User: How does an antibody grip a mostly helical surface where greasy and aromatic side chains lie among polar ones? The target is a group II intron maturase-specific domain-containing protein from Streptomycetaceae.

Target sequence: MRGWHLHTRTDLTFQELARRVNPKVAGWINYYGRFRPWELIPLLARINTYLLRWIRKKYKRLAAKRKALAKLQEIARRYPRMFAHWRLSPSQSAVLV

Starting antibody Fv: VH: QVQLQESGPGLVKPSETLSLTCTVSGFSVSDDVWHWVRQAPGKGLEWLGVIYNYAFATYNTPFTSRLTISVDTSKNQFSLKLSSVTAADTAVYYCARSYEGTFDHWGQGTLVTVSS VL: EIVLTQSPDFQSVTPKEKVTITCRASQSLSNFVHWYQQKPDQSPKLLIKHASTLVSGIPSRFSGSGSGTDFTLTINSLEAEDAATYYCQQTSSISWTFGQGTKLEIK

Backbone model:
Amino acid sequence: MRGWHLHTRTDLTFQELARRVNPKVAGWINYYGRFRPWELIPLLARINTYLLRWIRKKYKRLAAKRKALAKLQEIARRYPRMFAHWRLSPSQSAVLV
Amino acid sequence: QVQLQESGPGLVKPSETLSLTCTVSGFSVSDDVWHWVRQAPGKGLEWLGVIYNYAFATYNTPFTSRLTISVDTSKNQFSLKLSSVTAADTAVYYCARSYEGTFDHWGQGTLVTVSS
Amino acid sequence: EIVLTQSPDFQSVTPKEKVTITCRASQSLSNFVHWYQQKPDQSPKLLIKHASTLVSGIPSRFSGSGSGTDFTLTINSLEAEDAATYYCQQTSSISWTFGQGTKLEIK
């Protein structure tokens, strides 16, 4: 996530953000899955934390962490393949506050 | 040194919610990867799920509809809630920390019996 | 889901014998398998990590080997205190699993 410099790009839609980050996320999933698979769980958390920061910045009325998480969960439910890392776990929809 | 201690009711009625808390000392619950594992009497270990960075949980597939893991950072605790329990949920419940893919610290375990 | 199948389920063994416990995975795991010992009424204790790395403080009579789908825990000269149940565990996937366990008793 360092070097993405996308957390302030609140001019992007969710779909546009996903298109920019997915190639990098897919690369990380492949690397960690082959060499350090125990890091996949923290990796998913870090990516979703980054997305939460982006949502909180983009939508002023969602600045509360609880509200931003609800939005992320809604998008993940409606578009379960939008971000590359959402495909790794059948329980990905169980992201909690 | 990390220390983990499970607490909660030892007896739960069928169809109710089993609720347990793990108190963490020697480390911040916000800084690590925390798990619940259970063991039915005379049976093997069963991984239930994990919570990391207090915000994200992943559950073993059979439990996705019934299990909730959460964190209380103010008390340095993480918790398990398992809804709609049956006798099959009778087990010793362990909380644990993982590091580099292994469980390097365990609580001492607490027996929960599901019985009328 | 990755299934781990241990063999044997149970073994009665004589002190000073060499004991071998196997763990077979339903798919390749490289070296992402770990071994635990659990004595009656105790929490599990990590013995071997990443297939073959002995954890600090664990007696050298314990060793691990294997990669891919077949993994082995060996106790070279069994001692009475080694009576316990042994579990393999995998971390190759997001969903972690244990083998069903192997109980060792001293005869």

Advisor: It has to cover nonpolar surface without stranding polar groups away from water. Initially, heavy chain (HC) Val50, Tyr52 and Phe56 lie along the target's Ile41 to Thr49 stretch, and light chain (LC) Phe32 and Ile94 cover target residues from Phe35 to Leu44. Numbering is sequential along each chain. All structures and binding changes here are computed, not measured.

User: In the first round, what does HC glycine 101 to threonine do to binding?

Advisor: It is predicted to weaken binding. This CDR-H3 glycine only grazes target Trp38, and threonine yields no reliable pose. A branched side chain may not fit here. The start remains the parent, the best design so far.

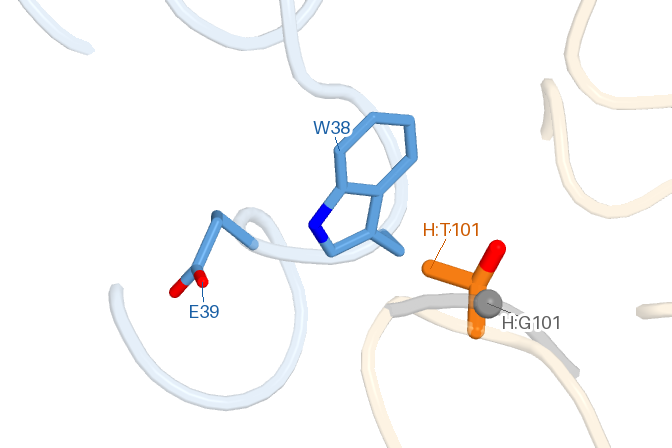
HC glycine 101 (gray) to threonine (orange), overlaid on the parent's pose beside target Trp38 and Glu39 (blue). These views use one predicted model apiece and draw its polar contacts as dashes; the text follows the consensus of the predictions, so the two can differ.

User: Predict the outcome of HC glycine 101 to leucine on complex formation.

Advisor: Complex formation is predicted to be disfavoured, again without a dependable pose. Both replacements suggest that the loop needs glycine's small size or backbone freedom beside target Trp38, and glycine stays.

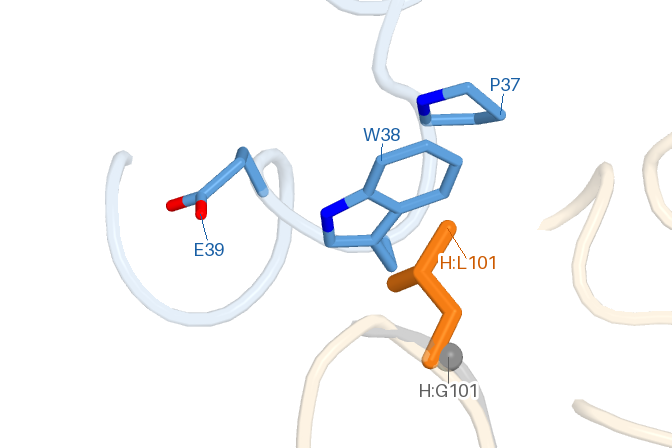
HC glycine 101 to leucine, overlaid on the parent's pose near target Pro37, Trp38 and Glu39.

User: Would LC phenylalanine 32 to arginine hurt how this binder sticks?

Advisor: Yes, it's predicted to hurt, so the parent stands. The CDR-L1 ring rests against target Phe35, Pro37 and Trp38, while the arginine variant cannot be placed with confidence. A flexible, charged chain probably suits this cluster of rings poorly.

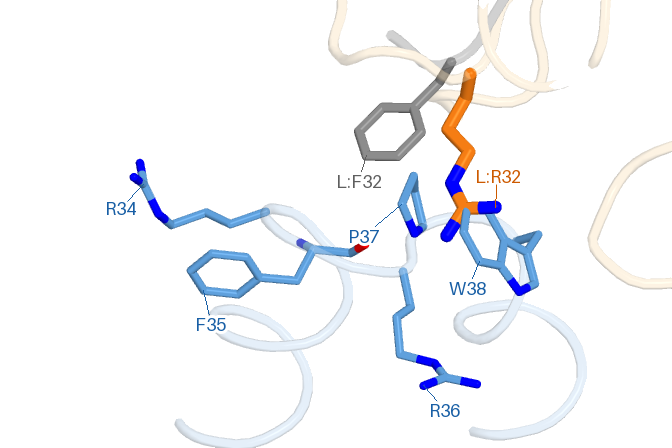
LC phenylalanine 32 to arginine, overlaid on the parent's pose beside target Arg34 through Trp38.

User: What does LC isoleucine 94 to leucine do to binding?

Advisor: It strengthens predicted binding and gives a new parent. In CDR-L3, isoleucine touches target Leu40, Ile41 and Leu44, whereas leucine meets Leu40 and Leu88. The pose shifts: HC Tyr54 reaches target Leu52, and HC Ala55 meets target Ala45 while its backbone hydrogen-bonds to target Asn48. Moving the side chain's branch point may let the whole antibody settle better.

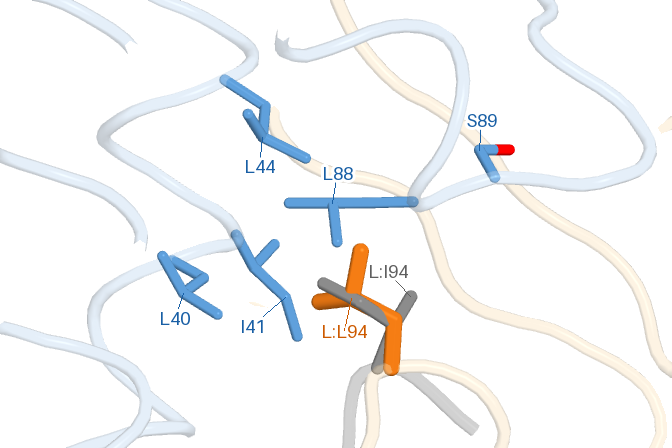
LC isoleucine 94 to leucine, among target Leu40, Ile41, Leu44 and Leu88.

User: How should LC leucine 29 to valine affect complex formation?

Advisor: It is predicted to be strongly disfavoured, so leucine stays. LC Leu29 has no consistent target contact, yet valine leaves no reliable pose. Contacts don't explain this; leucine may support CDR-L1 from within, positioning LC Phe32.

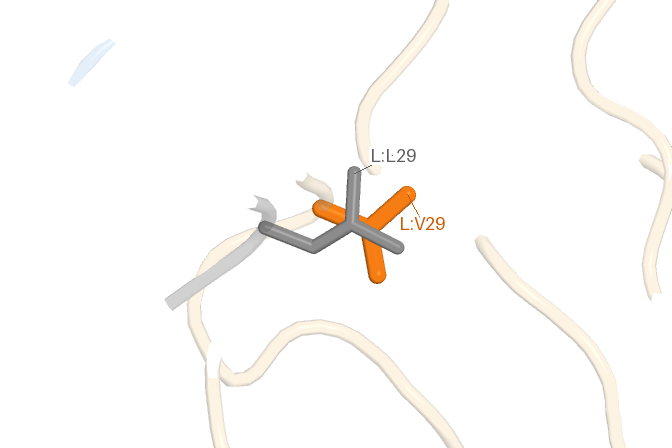
LC leucine 29 to valine, with no target residue close enough to draw.

User: Would LC serine 93 to asparagine hurt binding?

Advisor: No, it is expected to help, and the edit joins the parent. Neither residue at this CDR-L3 position touches the target steadily, so the contacts leave the gain unexplained.

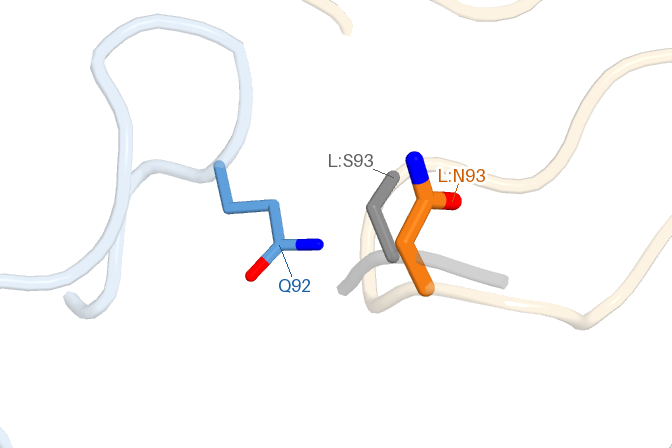
LC serine 93 to asparagine, near target Gln92.

User: What does HC tyrosine 52 to lysine do to binding?

Advisor: It strengthens modelled binding and is carried forward. Both side chains lie against target Pro42 and Ala45 from CDR-H2. Lysine's carbon chain may replace the ring's contact while its charged tip stays in water, though the unchanged contacts don't establish why it does better.

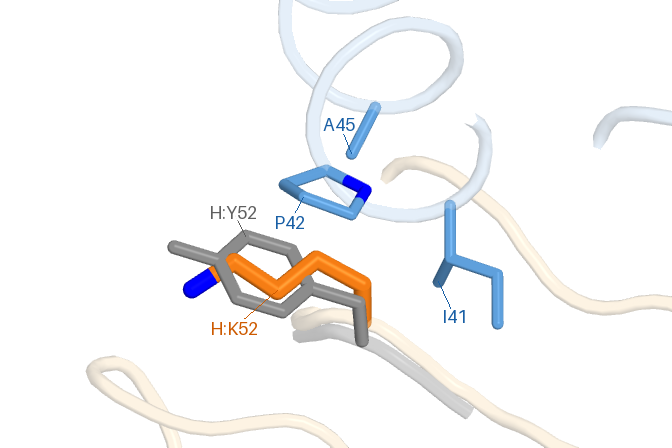
HC tyrosine 52 to lysine, beside target Ile41, Pro42 and Ala45.

User: Predict the effect of LC phenylalanine 32 to tyrosine on complex formation.

Advisor: It is predicted to be about unaffected, so the parent keeps phenylalanine. Tyrosine retains the ring's contacts, adds target Arg36, and hydrogen-bonds to the backbone of target Arg34 and Arg36. Elsewhere, HC Thr58 bonds to the backbone of target Ser93, and LC Leu94 replaces LC Trp96 against target Ile41. The new bonds may only repay the cost of shedding water.

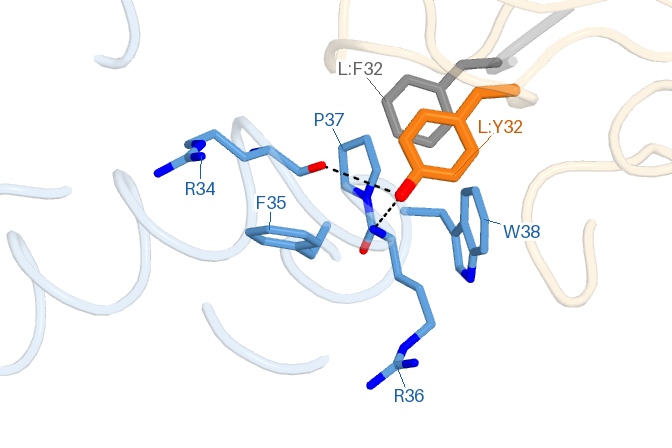
LC phenylalanine 32 to tyrosine, beside target Arg34 through Trp38.

User: Would HC lysine 52 to glutamate hurt how the binder sticks?

Advisor: Yes, it's predicted to hurt badly, and lysine stays. The contact with target Pro42 and Ala45 gives way to no dependable pose. Glutamate is shorter and may bring its negative charge too near this nonpolar patch.

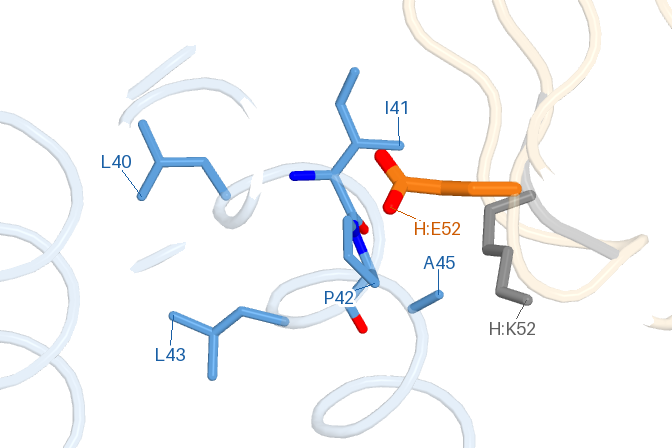
HC lysine 52 to glutamate, overlaid on the parent's pose near target Ile41, Pro42 and Ala45.

User: What does HC asparagine 53 to glutamine do in this round?

Advisor: Nothing notable; predicted binding holds steady and the parent is unchanged. Asparagine brushes target Ala45, and glutamine also brushes Val97. Nearby, HC Val33 moves from target Ile41 to Pro42, HC Lys52 does the reverse, and HC Tyr54 gains target Ala45, while HC Ala55 loses its hydrogen bond. These exchanges seem to cancel.

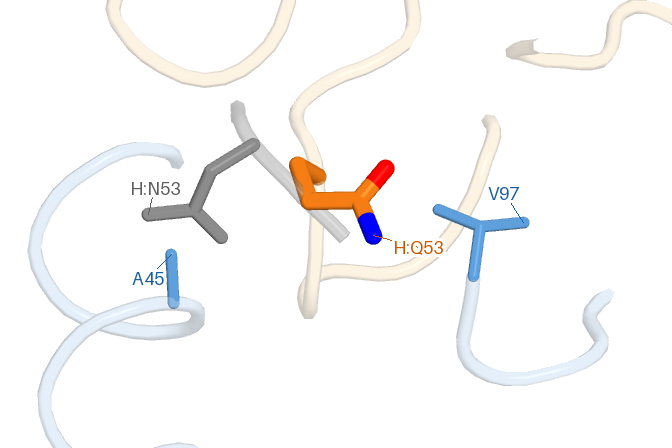
HC asparagine 53 to glutamine, near target Ala45 and Val97.

User: What is the prediction for complex formation with HC phenylalanine 56 to isoleucine?

Advisor: It is predicted to be disfavoured, so the edit is dropped. The CDR-H2 ring spans target Ile41, Leu44, Ala45 and Ala94, but isoleucine meets only Trp86 and Ala94. Other contacts rearrange around target Ile41 and Pro42, and LC Phe32 loses target Phe35. Being nonpolar is apparently not enough without the ring's reach.

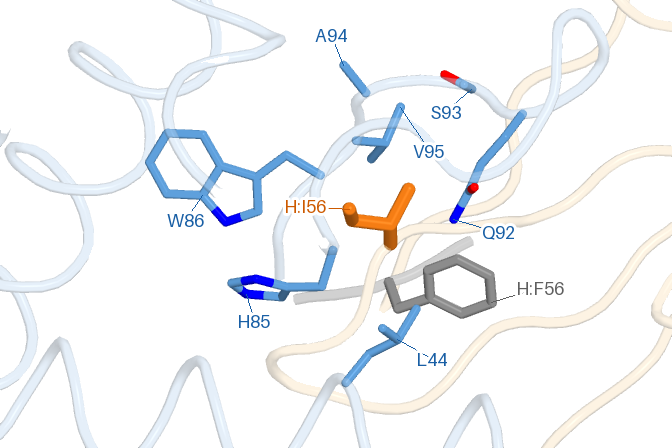
HC phenylalanine 56 to isoleucine, with the parent overlaid on the new pose near target Leu44, Trp86 and Ala94.

User: Would LC serine 92 to threonine hurt binding?

Advisor: No, it is predicted to have no real effect, and serine stays. Both residues skim target Gly33 and Pro37, so the extra methyl probably finds little to cover. HC Tyr59 gains contact with target Ser91, without evident benefit.

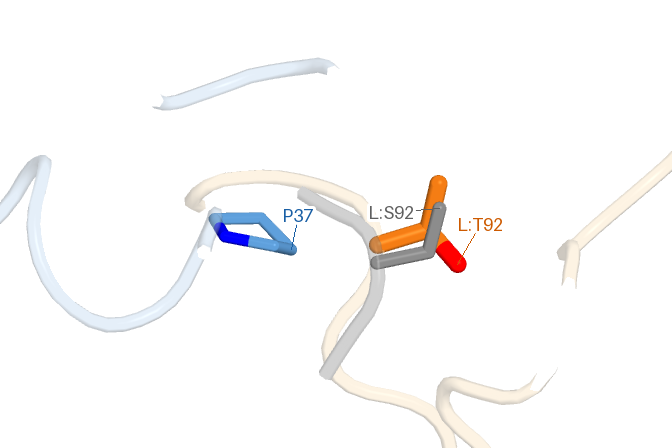
LC serine 92 to threonine, near target Pro37.

User: What does HC glutamate 100 to arginine do to binding?

Advisor: Computed binding holds steady, so the parent keeps glutamate. This CDR-H3 residue now only grazes target Trp38, whereas arginine lies against it. Tolerance of the reversal suggests that charge matters little here.

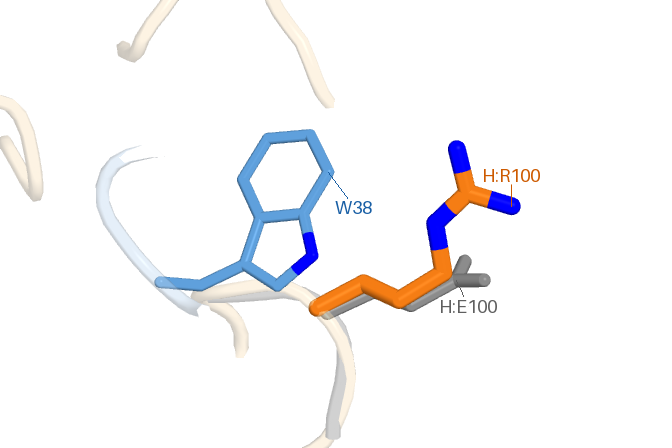
HC glutamate 100 to arginine, beside target Trp38.

User: Predict the outcome of HC phenylalanine 56 to serine on complex formation.

Advisor: It is predicted to be strongly disfavoured, and phenylalanine stays. With the ring between target Ile41, Leu44, Ala45 and Ala94 gone, no reliable pose emerges. Small, polar serine costs more than isoleucine does, consistent with a need for broad nonpolar coverage.

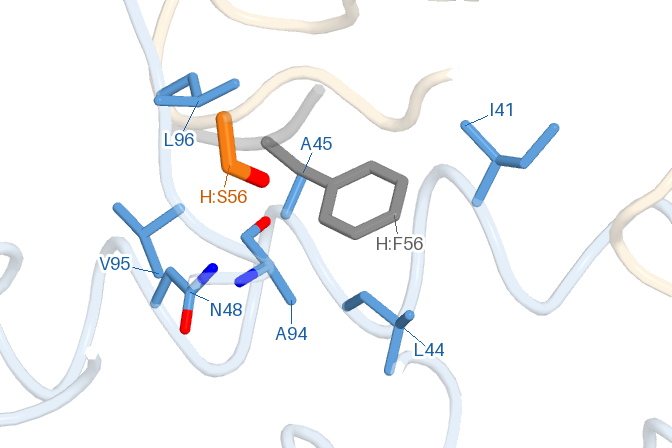
HC phenylalanine 56 to serine, overlaid on the parent's pose among target Ile41, Leu44, Ala45 and Ala94.

User: Would HC lysine 52 to leucine hurt how the binder sticks?

Advisor: Yes, it's predicted to hurt, so lysine is retained. Leucine keeps target Pro42 and Ala45 and adds Ile41, and HC Glu100 settles against target Trp38. However, LC Trp96 loses target Ile41 and LC Phe32 loses target Phe35. A branched side chain here may gain local contact at the LC's expense.

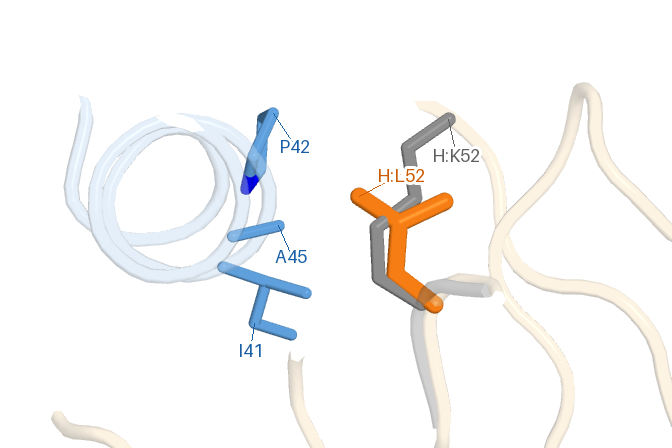
HC lysine 52 to leucine, beside target Ile41, Pro42 and Ala45.

User: What does HC threonine 58 to asparagine do to binding?

Advisor: Nothing notable is predicted, and the parent stands. From CDR-H2, threonine lightly touches target Ser89, and asparagine also skims Ser91. Either small polar residue seems adequate beside this target loop.

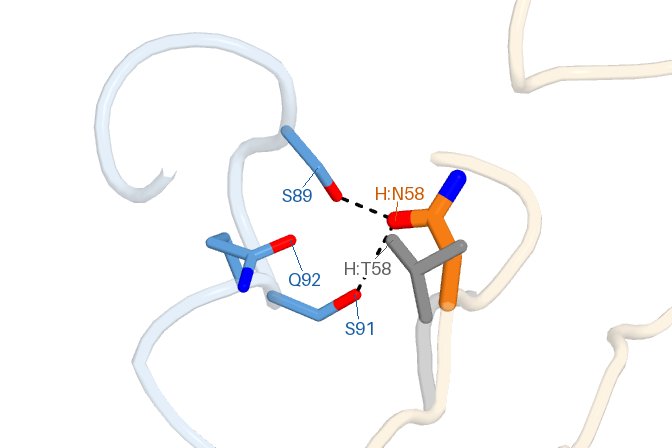
HC threonine 58 to asparagine, near target Ser89, Ser91 and Gln92.

User: Which design ranks best?

Advisor: The one combining LC isoleucine 94 to leucine, LC serine 93 to asparagine and HC tyrosine 52 to lysine. Its predicted binding is far better than the start's, with a confidently modelled interface.

Its sequence: VH: QVQLQESGPGLVKPSETLSLTCTVSGFSVSDDVWHWVRQAPGKGLEWLGVIKNYAFATYNTPFTSRLTISVDTSKNQFSLKLSSVTAADTAVYYCARSYEGTFDHWGQGTLVTVSS VL: EIVLTQSPDFQSVTPKEKVTITCRASQSLSNFVHWYQQKPDQSPKLLIKHASTLVSGIPSRFSGSGSGTDFTLTINSLEAEDAATYYCQQTSNLSWTFGQGTKLEIK

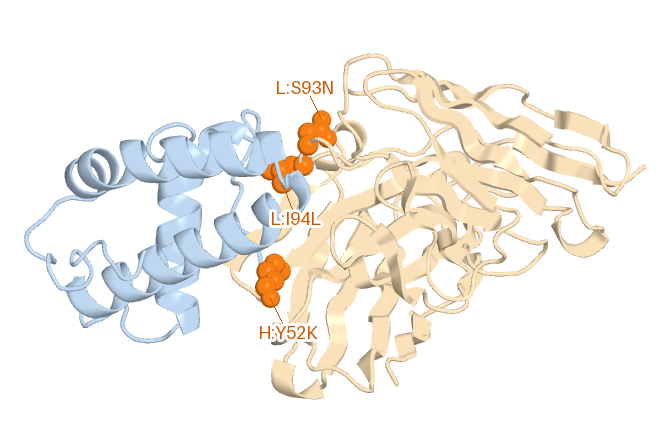
The whole final complex, with the target pale blue, the binder pale orange and the changed side chains as orange spheres.

User: What does this target want from a binder?

Advisor: The predictions favour well-fitted nonpolar coverage of its helical surface. That means an aromatic ring at LC 32 against target Phe35, Pro37 and Trp38; leucine at LC 94 against target Leu40, Leu44 and Leu88; and phenylalanine at HC 56 across target Ile41, Leu44, Ala45 and Ala94. At HC 52, over target Pro42 and Ala45, they prefer lysine to tyrosine, leucine or glutamate. Asparagine is favoured at LC 93, for unclear reasons.

Untested positions complete the modelled interface. HC Val33, HC Val50 and LC Trp96 surround target Ile41, LC His50 meets target Trp38, HC Tyr54 reaches target Leu52, Lys65 and Val97, and the HC Ala55 backbone bonds to target Asn48.

The predictions argue against enlarging HC Gly101, shortening LC Leu29, putting glutamate at HC 52, or removing the rings at LC 32 and HC 56. Extra contacts or hydrogen bonds alone do not ensure better predicted binding.